Mutations in an antibody Fv designed against a LigA subunit domain-containing protein

The target is the extradiol ring-cleavage dioxygenase LigAB LigA subunit domain-containing protein from Chloroflexota.

Target sequence: MSSLQLNAIATRALLDNQFQAAILNGPRRERLNDFDLSEEEIEAVMSIEAPNVDLFIRRLGHLMTTPHLAA

Starting Fv, numbered sequentially along each chain: VH: DVQLQESGPSLVKPSQTLSLTCSVTGDSVAKRSWSWIRKFPGNRLEYMGYVRYDGNIYYNPSLKSRISITRDTSKNQYYLDLNSVTTEDTATYYCANVRGLYWGQGTLVTVSA VL: DIVLTQSPATLSVTPGNSVSLSCRASQSVKELVHWYQQKSHESPRLLIKAADERVSGIPSRFSGSGSGTDFTLSINSVETEDFGMYFCQQSLDHTMTFGGGTKLEIK

The predicted pose of the binder on its target:
């Protein structure tokens, strides 16, 4: 499980405006490649549709508690 | 574009083992989490179990001593074995990814003497 | 096991009208309820994940809400292709469970 990696993405999206813009409206997959994520985890994050960072973080949090992604 | 296809017998006798194959195209069995789900007559769905991308497996406790899920990454397939079947195991069996985005067409398996 | 109770069992509606389908969990599942549609002779189709997140490609007339134990799938202006079965599913723990389903049929 990469809950540490998913939590790191959430933290960076809150603290780094350039990363936030890339995750919301830019090359999300390229930014996710900076993290040690499985292909399953990358596709799960890529499936998130969110108009703002708060909703993105909330939906990312759902992935952290999902059994097939949890350690 | 991911596609899943169930294959196996449509009729199994009581006390025998039901064995099904899910063939996956357009994605790697080794890189995703995959599940077996069945639908009984009367439209009740049961989540039978899944295998994670890292190889860890979870079985529904109601099936625990009878069920086996395995995979063969070289064939890009994963499998269901259900031992000691009864008529109550008659159902349509589906393979799917755990996230629920891709499903096979389903295969009806009838358990009858 | 976490039991999901769907109501009503059958919902009759005239196309163009709006409906709401209920899913109630026997214990809190946080926001980890997902909604599927299954039409006759088809496989289930994921509509909404994690209570309110519409899956890409699903029409905007479908929406979800809820948290904890009470969840709702809403369909605004039902179309003829929407008739069929609807199931909720929880993924709070490894023993994932489905609700009993709601049949949406033409009035």
């Amino acid at each position: 499980m990469s809950s540490l990696q998913l939590n790191a993405i959430a933290t960076r999206a809150l603290l780094d405006n350039q990363f936030q813009a890339a995750i919301l409206n830019g090359p999300r997959r390229e930014r996710l490649n900076d993290f040690d994520l499985s292909e399953e985890e990358i596709e799960a994050v890529m499936s998130i549709e969110a108009p703002n960072v708060d909703l993105f973080i909330r939906r990312l949090g759902h992935l952290m508690t999902t059994p097939h992604l949890a350690a | 574009d991911v596609q899943l296809q169930e294959s196996g017998p449509s009729l199994v006798k009581p006390s025998q083992t039901l064995s099904l194959t899910c063939s996956v195209t357009g994605d790697s069995v080794a890189k995703r989490s995959w599940s077996w789900i069945r639908k009984f007559p009367g439209n009740r769905l049961e989540y039978m179990g899944y295998v994670r991308y890292d190889g860890n497996i979870y079985y529904n406790p109601s099936l625990k001593s009878r069920i086996s899920i395995t995979r063969d990454t070289s064939k890009n397939q994963y499998y269901l074995d259900l031992n000691s079947v009864t008529t109550e195991d008659t159902a349509t069996y589906y393979c799917a990814n755990v996230r629920g985005l891709y499903w096979g067409q389903g295969t009806l398996v009838t358990v009858s003497a | 096991d976490i039991v999901l109770t769907q109501s009503p069992a059958t919902l009759s509606v005239t196309p163009g009208n709006s409906v709401s389908l209920s899913c109630r969990a026997s214990q809190s599942v946080k926001e980890l309820v997902h909604w599927y549609q299954q039409k006759s002779h088809e496989s289930p189709r994921l509509l909404i994940k994690a209570a309110d997140e519409r899956v890409s490609g699903i029409p905007s007339r479908f929406s979800g809400s809820g948290s904890g134990t009470d969840f709702t799938l809403s369909i605004n202006s039902v179309e003829t292709e929407d008739f069929g079965m609807y199931f909720c599913q929880q993924s709070l723990d490894h023993t994932m469970t489905f609700g009993g389903g709601t049949k949406l049929e033409i009035k």

All structures here are predicted, and the binding outcomes are computed from them rather than measured.

1. Heavy-chain V98->T, in CDR-H3, ranks about the same as the starting design, which remains the current lead. Valine and threonine both rest against target H68. They are similar in shape, and the added hydroxyl appears to bring no advantage.

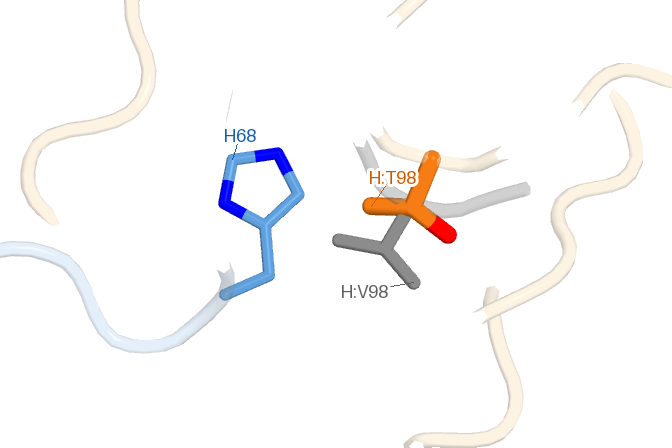
Heavy-chain V98->T beside target H68, with the old side chain in gray, the new one in orange and the target in blue. These views use one predicted model apiece and draw its polar contacts as dashes; only those that persist from model to model count as bonds in the text.

2. Heavy-chain R52->K, in CDR-H2, leaves the ranking essentially unchanged and is not kept. Arginine lies against target H68 and hydrogen-bonds to the backbone of target A70, whereas lysine only grazes H68. A new hydrogen bond between heavy-chain S33 and target E40 may offset the loss.

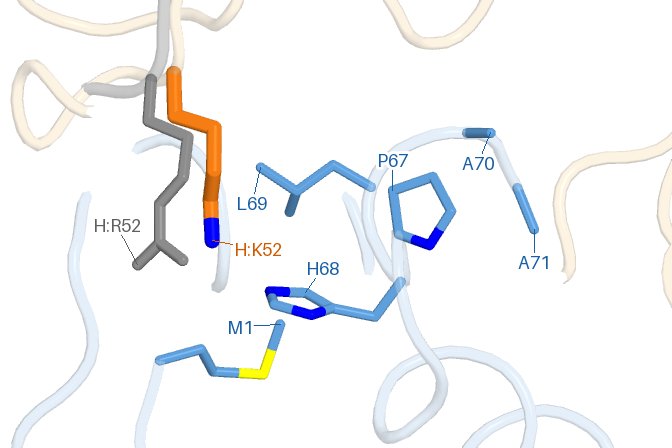
Heavy-chain R52->K with target residues P67 through A71.

3. Light-chain K30->E, in CDR-L1, ranks worse and is dropped. The lysine has no consistent contact with the target, yet the mutant cannot be placed reliably. The contacts do not explain the cost of this charge reversal.

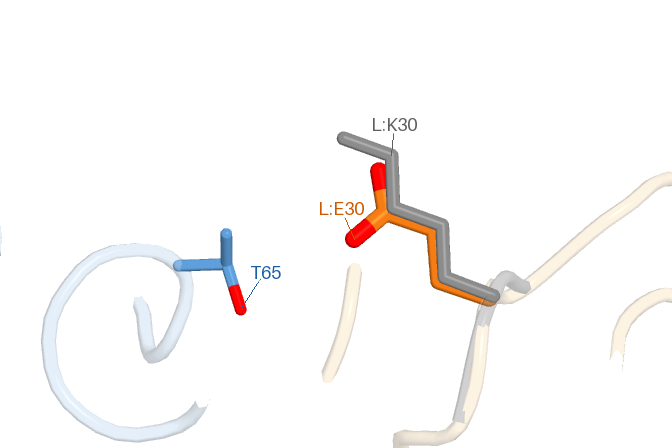
Light-chain K30->E with target T65.

4. With heavy-chain Y53->V, in CDR-H2, the design ranks worse, so tyrosine stays. Its ring lies against target S38 and E40, a surface that the much shorter valine probably cannot cover. The mutant's position on the target is uncertain.

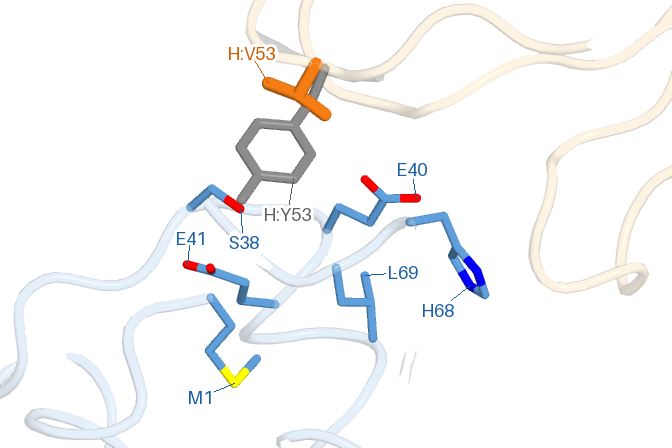
Heavy-chain Y53->V near target S38, E40, E41 and L69.

5. Heavy-chain R52->H ranks better and becomes the current lead. Histidine keeps the contact with target H68 and hydrogen-bonds to that residue's backbone instead of the backbone of target A70. The compact ring may suit this loop in the present setting, though the contacts give a mixed picture. Hydrogen bonds from light-chain E31 to target H62 and from light-chain K49 to the target S47 backbone disappear, and heavy-chain D27 approaches the like-charged target E39.

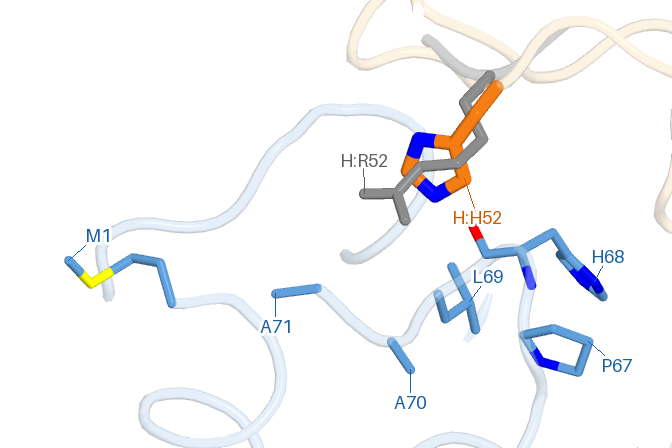
Heavy-chain R52->H alongside target P67, H68, L69 and A70.

6. Heavy-chain Y53->R ranks far worse and is discarded. In the current lead, tyrosine touches target S38, E40, E41 and L69 and hydrogen-bonds to E41, while the mutant yields no dependable arrangement. A positive charge might seem suited to these glutamates, but the result suggests that the ring's shape matters more.

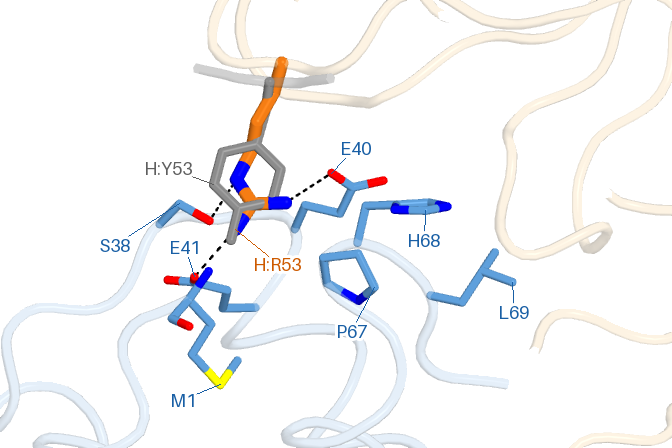
Heavy-chain Y53->R among target S38, E40, E41 and L69.

7. The light-chain D52->L mutant, altered in CDR-L2, ranks far worse and is set aside. Aspartate forms salt bridges with R58 and R59 on a target helix. Leucine is of similar size but cannot pair with either charge, which may be why the mutant has no well-defined placement.

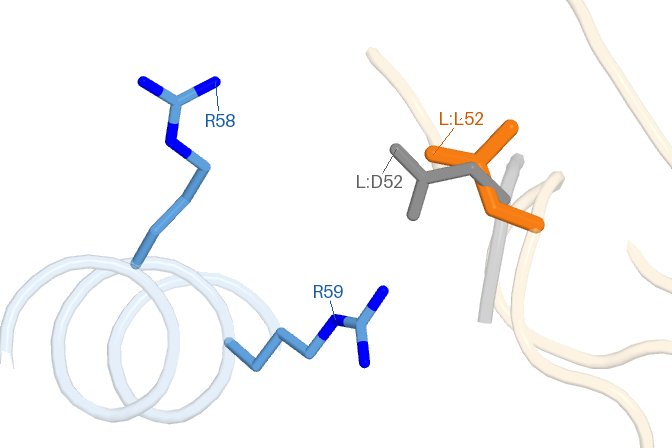
Light-chain D52->L with target R58 and R59.

8. Heavy-chain V98->P ranks better and is carried forward. Proline contacts target H68 as valine does, and the new interactions arise elsewhere. Heavy-chain R32 meets target E39 and hydrogen-bonds to its backbone, while light-chain E31 recovers its hydrogen bond to target H62. Since threonine makes no difference here, proline may help by restricting the CDR-H3 backbone.

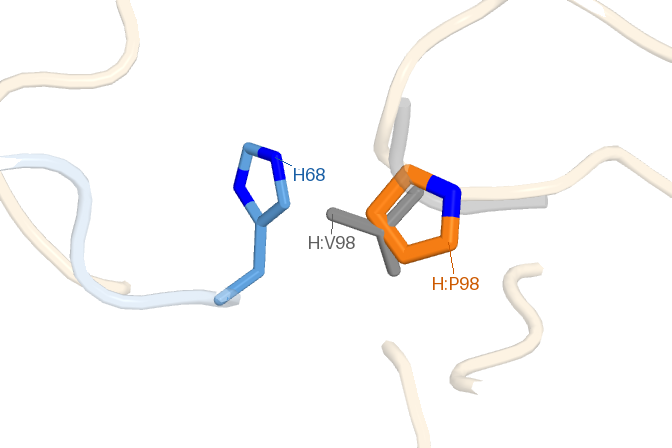
Heavy-chain V98->P next to target H68.

9. Light-chain E31->L + D52->E, in CDR-L1 and CDR-L2, ranks worse, and neither mutation is kept. Leucine still touches target H62 but gives up the hydrogen bond to it and the salt bridge to target R58. The longer glutamate at position 52 pairs only with target R59, and light-chain E53 loses its hydrogen bond to the target E49 backbone. Releasing R58 from both positions is a plausible cause, but the two effects cannot be separated.

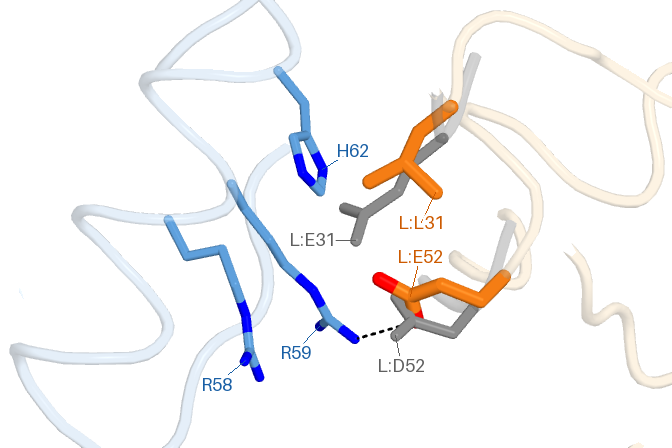
Light-chain E31->L + D52->E with target R58, R59 and H62.

10. Combining heavy-chain K31->T + R99->S, in CDR-H1 and CDR-H3, gives a mutant that ranks far worse, and the current lead stands. The lysine forms a salt bridge with target E39, and the arginine pairs with target E40 while lying along E43 and A44. The mutant has no trustworthy placement, probably because short, neutral side chains cannot complement this acidic helix. Each mutation's share is unknown.

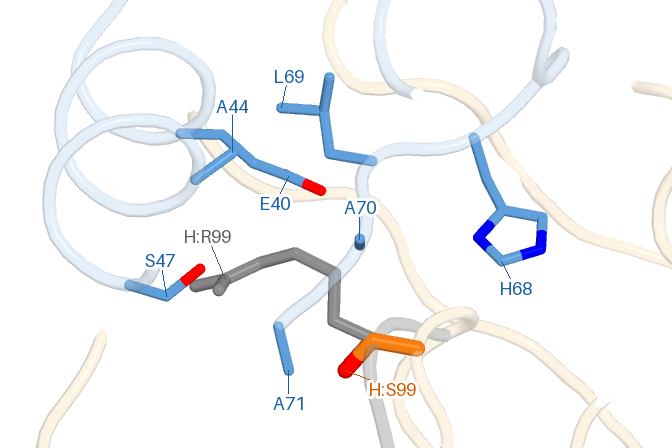
Heavy-chain R99->S with target E40, A44, S47 and H68.

11. Light-chain E53->M, in CDR-L2, ranks worse and is not adopted. Methionine stays against target R59 and reaches target L63, but forfeits the salt bridge to R59 and the hydrogen bond to the target E49 backbone. Among other shifts, light-chain K49 and A50 lose contacts, and heavy-chain R32 gains a salt bridge to target E43. The added hydrophobic contact seems a poor exchange for glutamate's polar interactions.

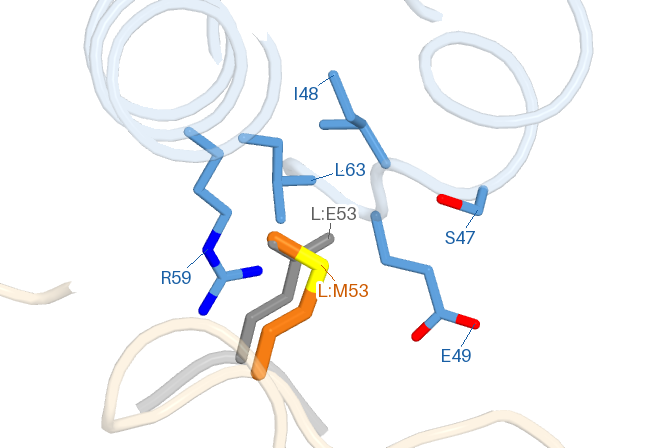
Light-chain E53->M among target S47, E49, R59 and L63.

12. With heavy-chain Y53->P, the design ranks far worse, so tyrosine is retained. In the current lead, it hydrogen-bonds to target E41 and the target L69 backbone, besides touching S38 and E40. Proline offers neither an aromatic ring nor a hydroxyl and may distort CDR-H2. As with valine and arginine, the modelled complex is unreliable.

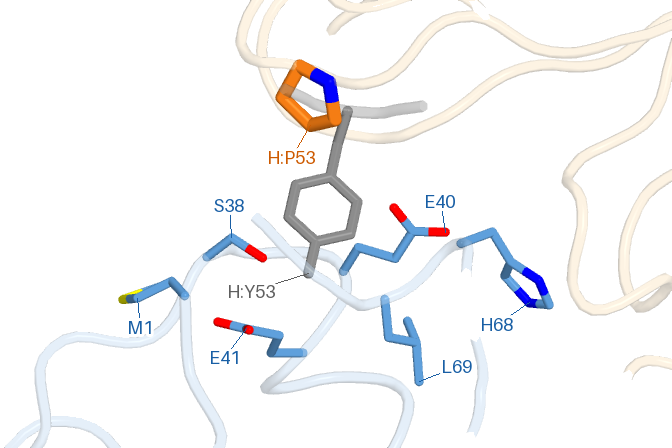
Heavy-chain Y53->P near target S38, E40, E41 and L69.

13. Light-chain S91->D + D93->S, in CDR-L3, ranks better, and both mutations enter the current lead. Serine 91 only brushes target T66, P67 and H68, whereas aspartate sits against H68 and hydrogen-bonds to T66 and H68, with a further bond from its backbone to T66. Position 93 skims target P67 before and after. Light-chain L32 also gains contact with target T66, while heavy-chain R32 loses its bond to the target E39 backbone. The new hydrogen bonds are a likely explanation, although neither mutation is tested alone.

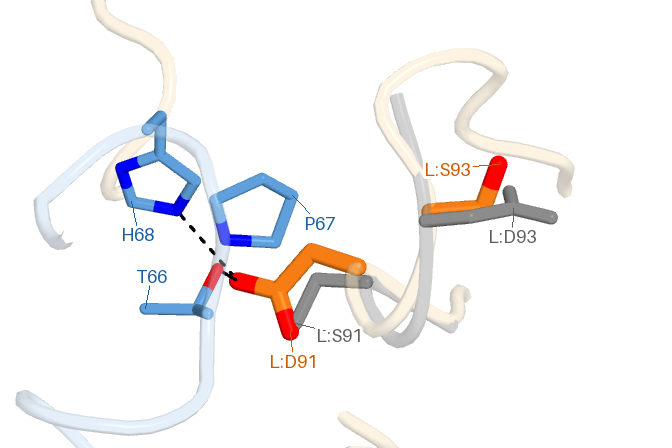
Light-chain S91->D + D93->S with target T66, P67 and H68.

14. Light-chain D52->W ranks far worse and is rejected. Tryptophan leans on target L55 and R59, but the salt bridges to R58 and R59 vanish, as do the hydrogen bonds from light-chain D91 to target T66. Together with the leucine mutant, this suggests that hydrophobic bulk cannot replace the negative charge.

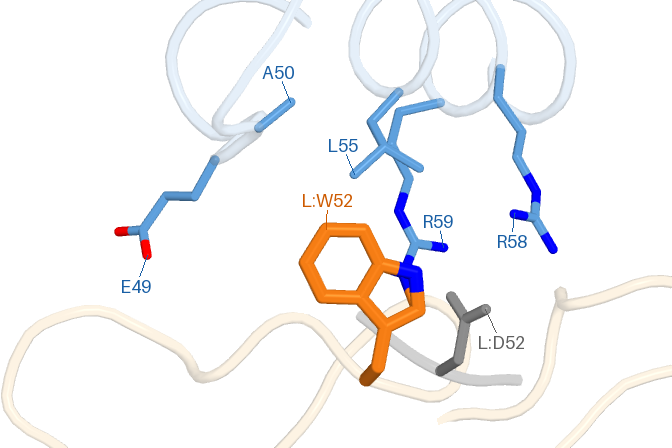
Light-chain D52->W beside target L55, R58 and R59.

15. The heavy-chain R32->H mutant, altered in CDR-H1, ranks better and takes over as the current lead. Arginine touches target E39, E40 and E43; histidine keeps the first two and adds a hydrogen bond to E40. Heavy-chain R99 now rests against target E43 instead of bonding to its backbone, and the heavy-chain S33 backbone loses its bond to target E40. The arginine was forming no salt bridge, so a shorter side chain with a direct hydrogen bond may fit better.

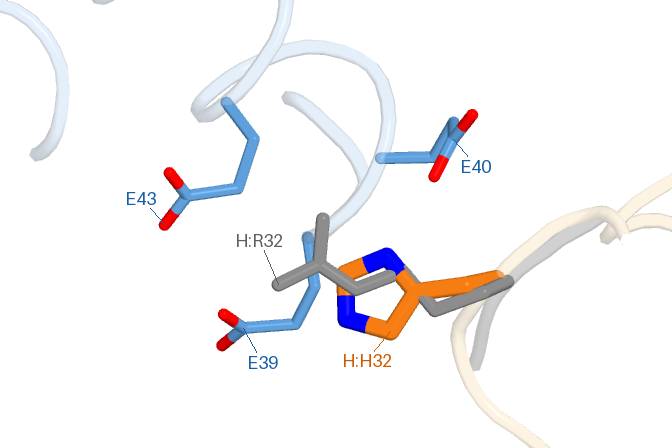
Heavy-chain R32->H with target E39, E40 and E43.

16. Heavy-chain H52->R, which restores the starting residue, ranks about level with the current lead, and histidine stays. Arginine still contacts target H68, but hydrogen-bonds to the backbone of target P67 and A70 instead of H68, while heavy-chain Y53 no longer rests against target L69. Histidine's earlier advantage therefore seems to depend on the surrounding sequence.

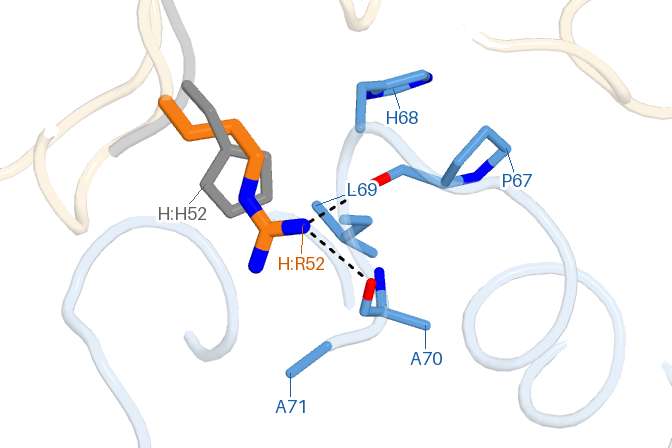
Heavy-chain H52->R with target residues P67 through A71.

The best design overall is mutant 15, which carries heavy-chain R32->H + R52->H + V98->P and light-chain S91->D + D93->S. It ranks far better than the starting design, and its interface is predicted with confidence.

Final sequence: VH: DVQLQESGPSLVKPSQTLSLTCSVTGDSVAKHSWSWIRKFPGNRLEYMGYVHYDGNIYYNPSLKSRISITRDTSKNQYYLDLNSVTTEDTATYYCANPRGLYWGQGTLVTVSA VL: DIVLTQSPATLSVTPGNSVSLSCRASQSVKELVHWYQQKSHESPRLLIKAADERVSGIPSRFSGSGSGTDFTLSINSVETEDFGMYFCQQDLSHTMTFGGGTKLEIK

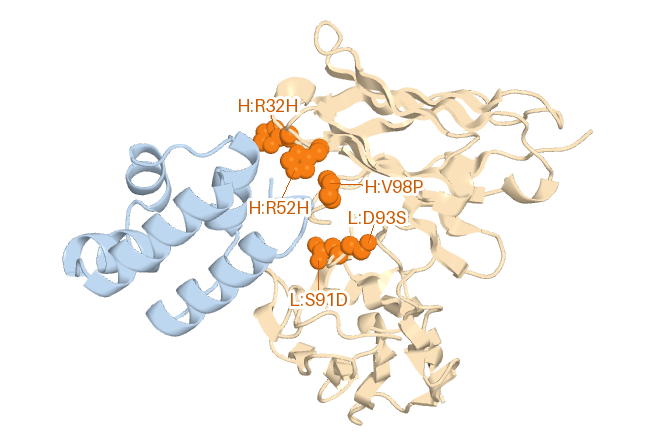
The whole final complex, with the target in pale blue, the binder in pale orange and side chains that differ from the start as orange spheres.

The predictions favor a binder that complements two oppositely charged patches and holds a loop. At the target's acidic helix around E39 and E40, they favor positive heavy-chain K31 and R99, tested only together, a hydrogen-bonding histidine at heavy-chain 32, and a tyrosine at heavy-chain 53 that reaches both target E41 and L69. Opposite target R58 and R59, they favor acidic side chains, particularly light-chain D52 and E53.

At the target loop around T66 and H68, the predictions prefer proline at heavy-chain 98 and a hydrogen-bonding aspartate at light-chain 91, accompanied by serine at 93. Heavy-chain 52 is more tolerant, accepting histidine or arginine in the final setting.

The changes to avoid, for predicted binding, are replacing heavy-chain Y53, removing the charges of heavy-chain K31 and R99 together, reversing the charge of light-chain K30, and exchanging the acidic light-chain residues of CDR-L2 for hydrophobic ones.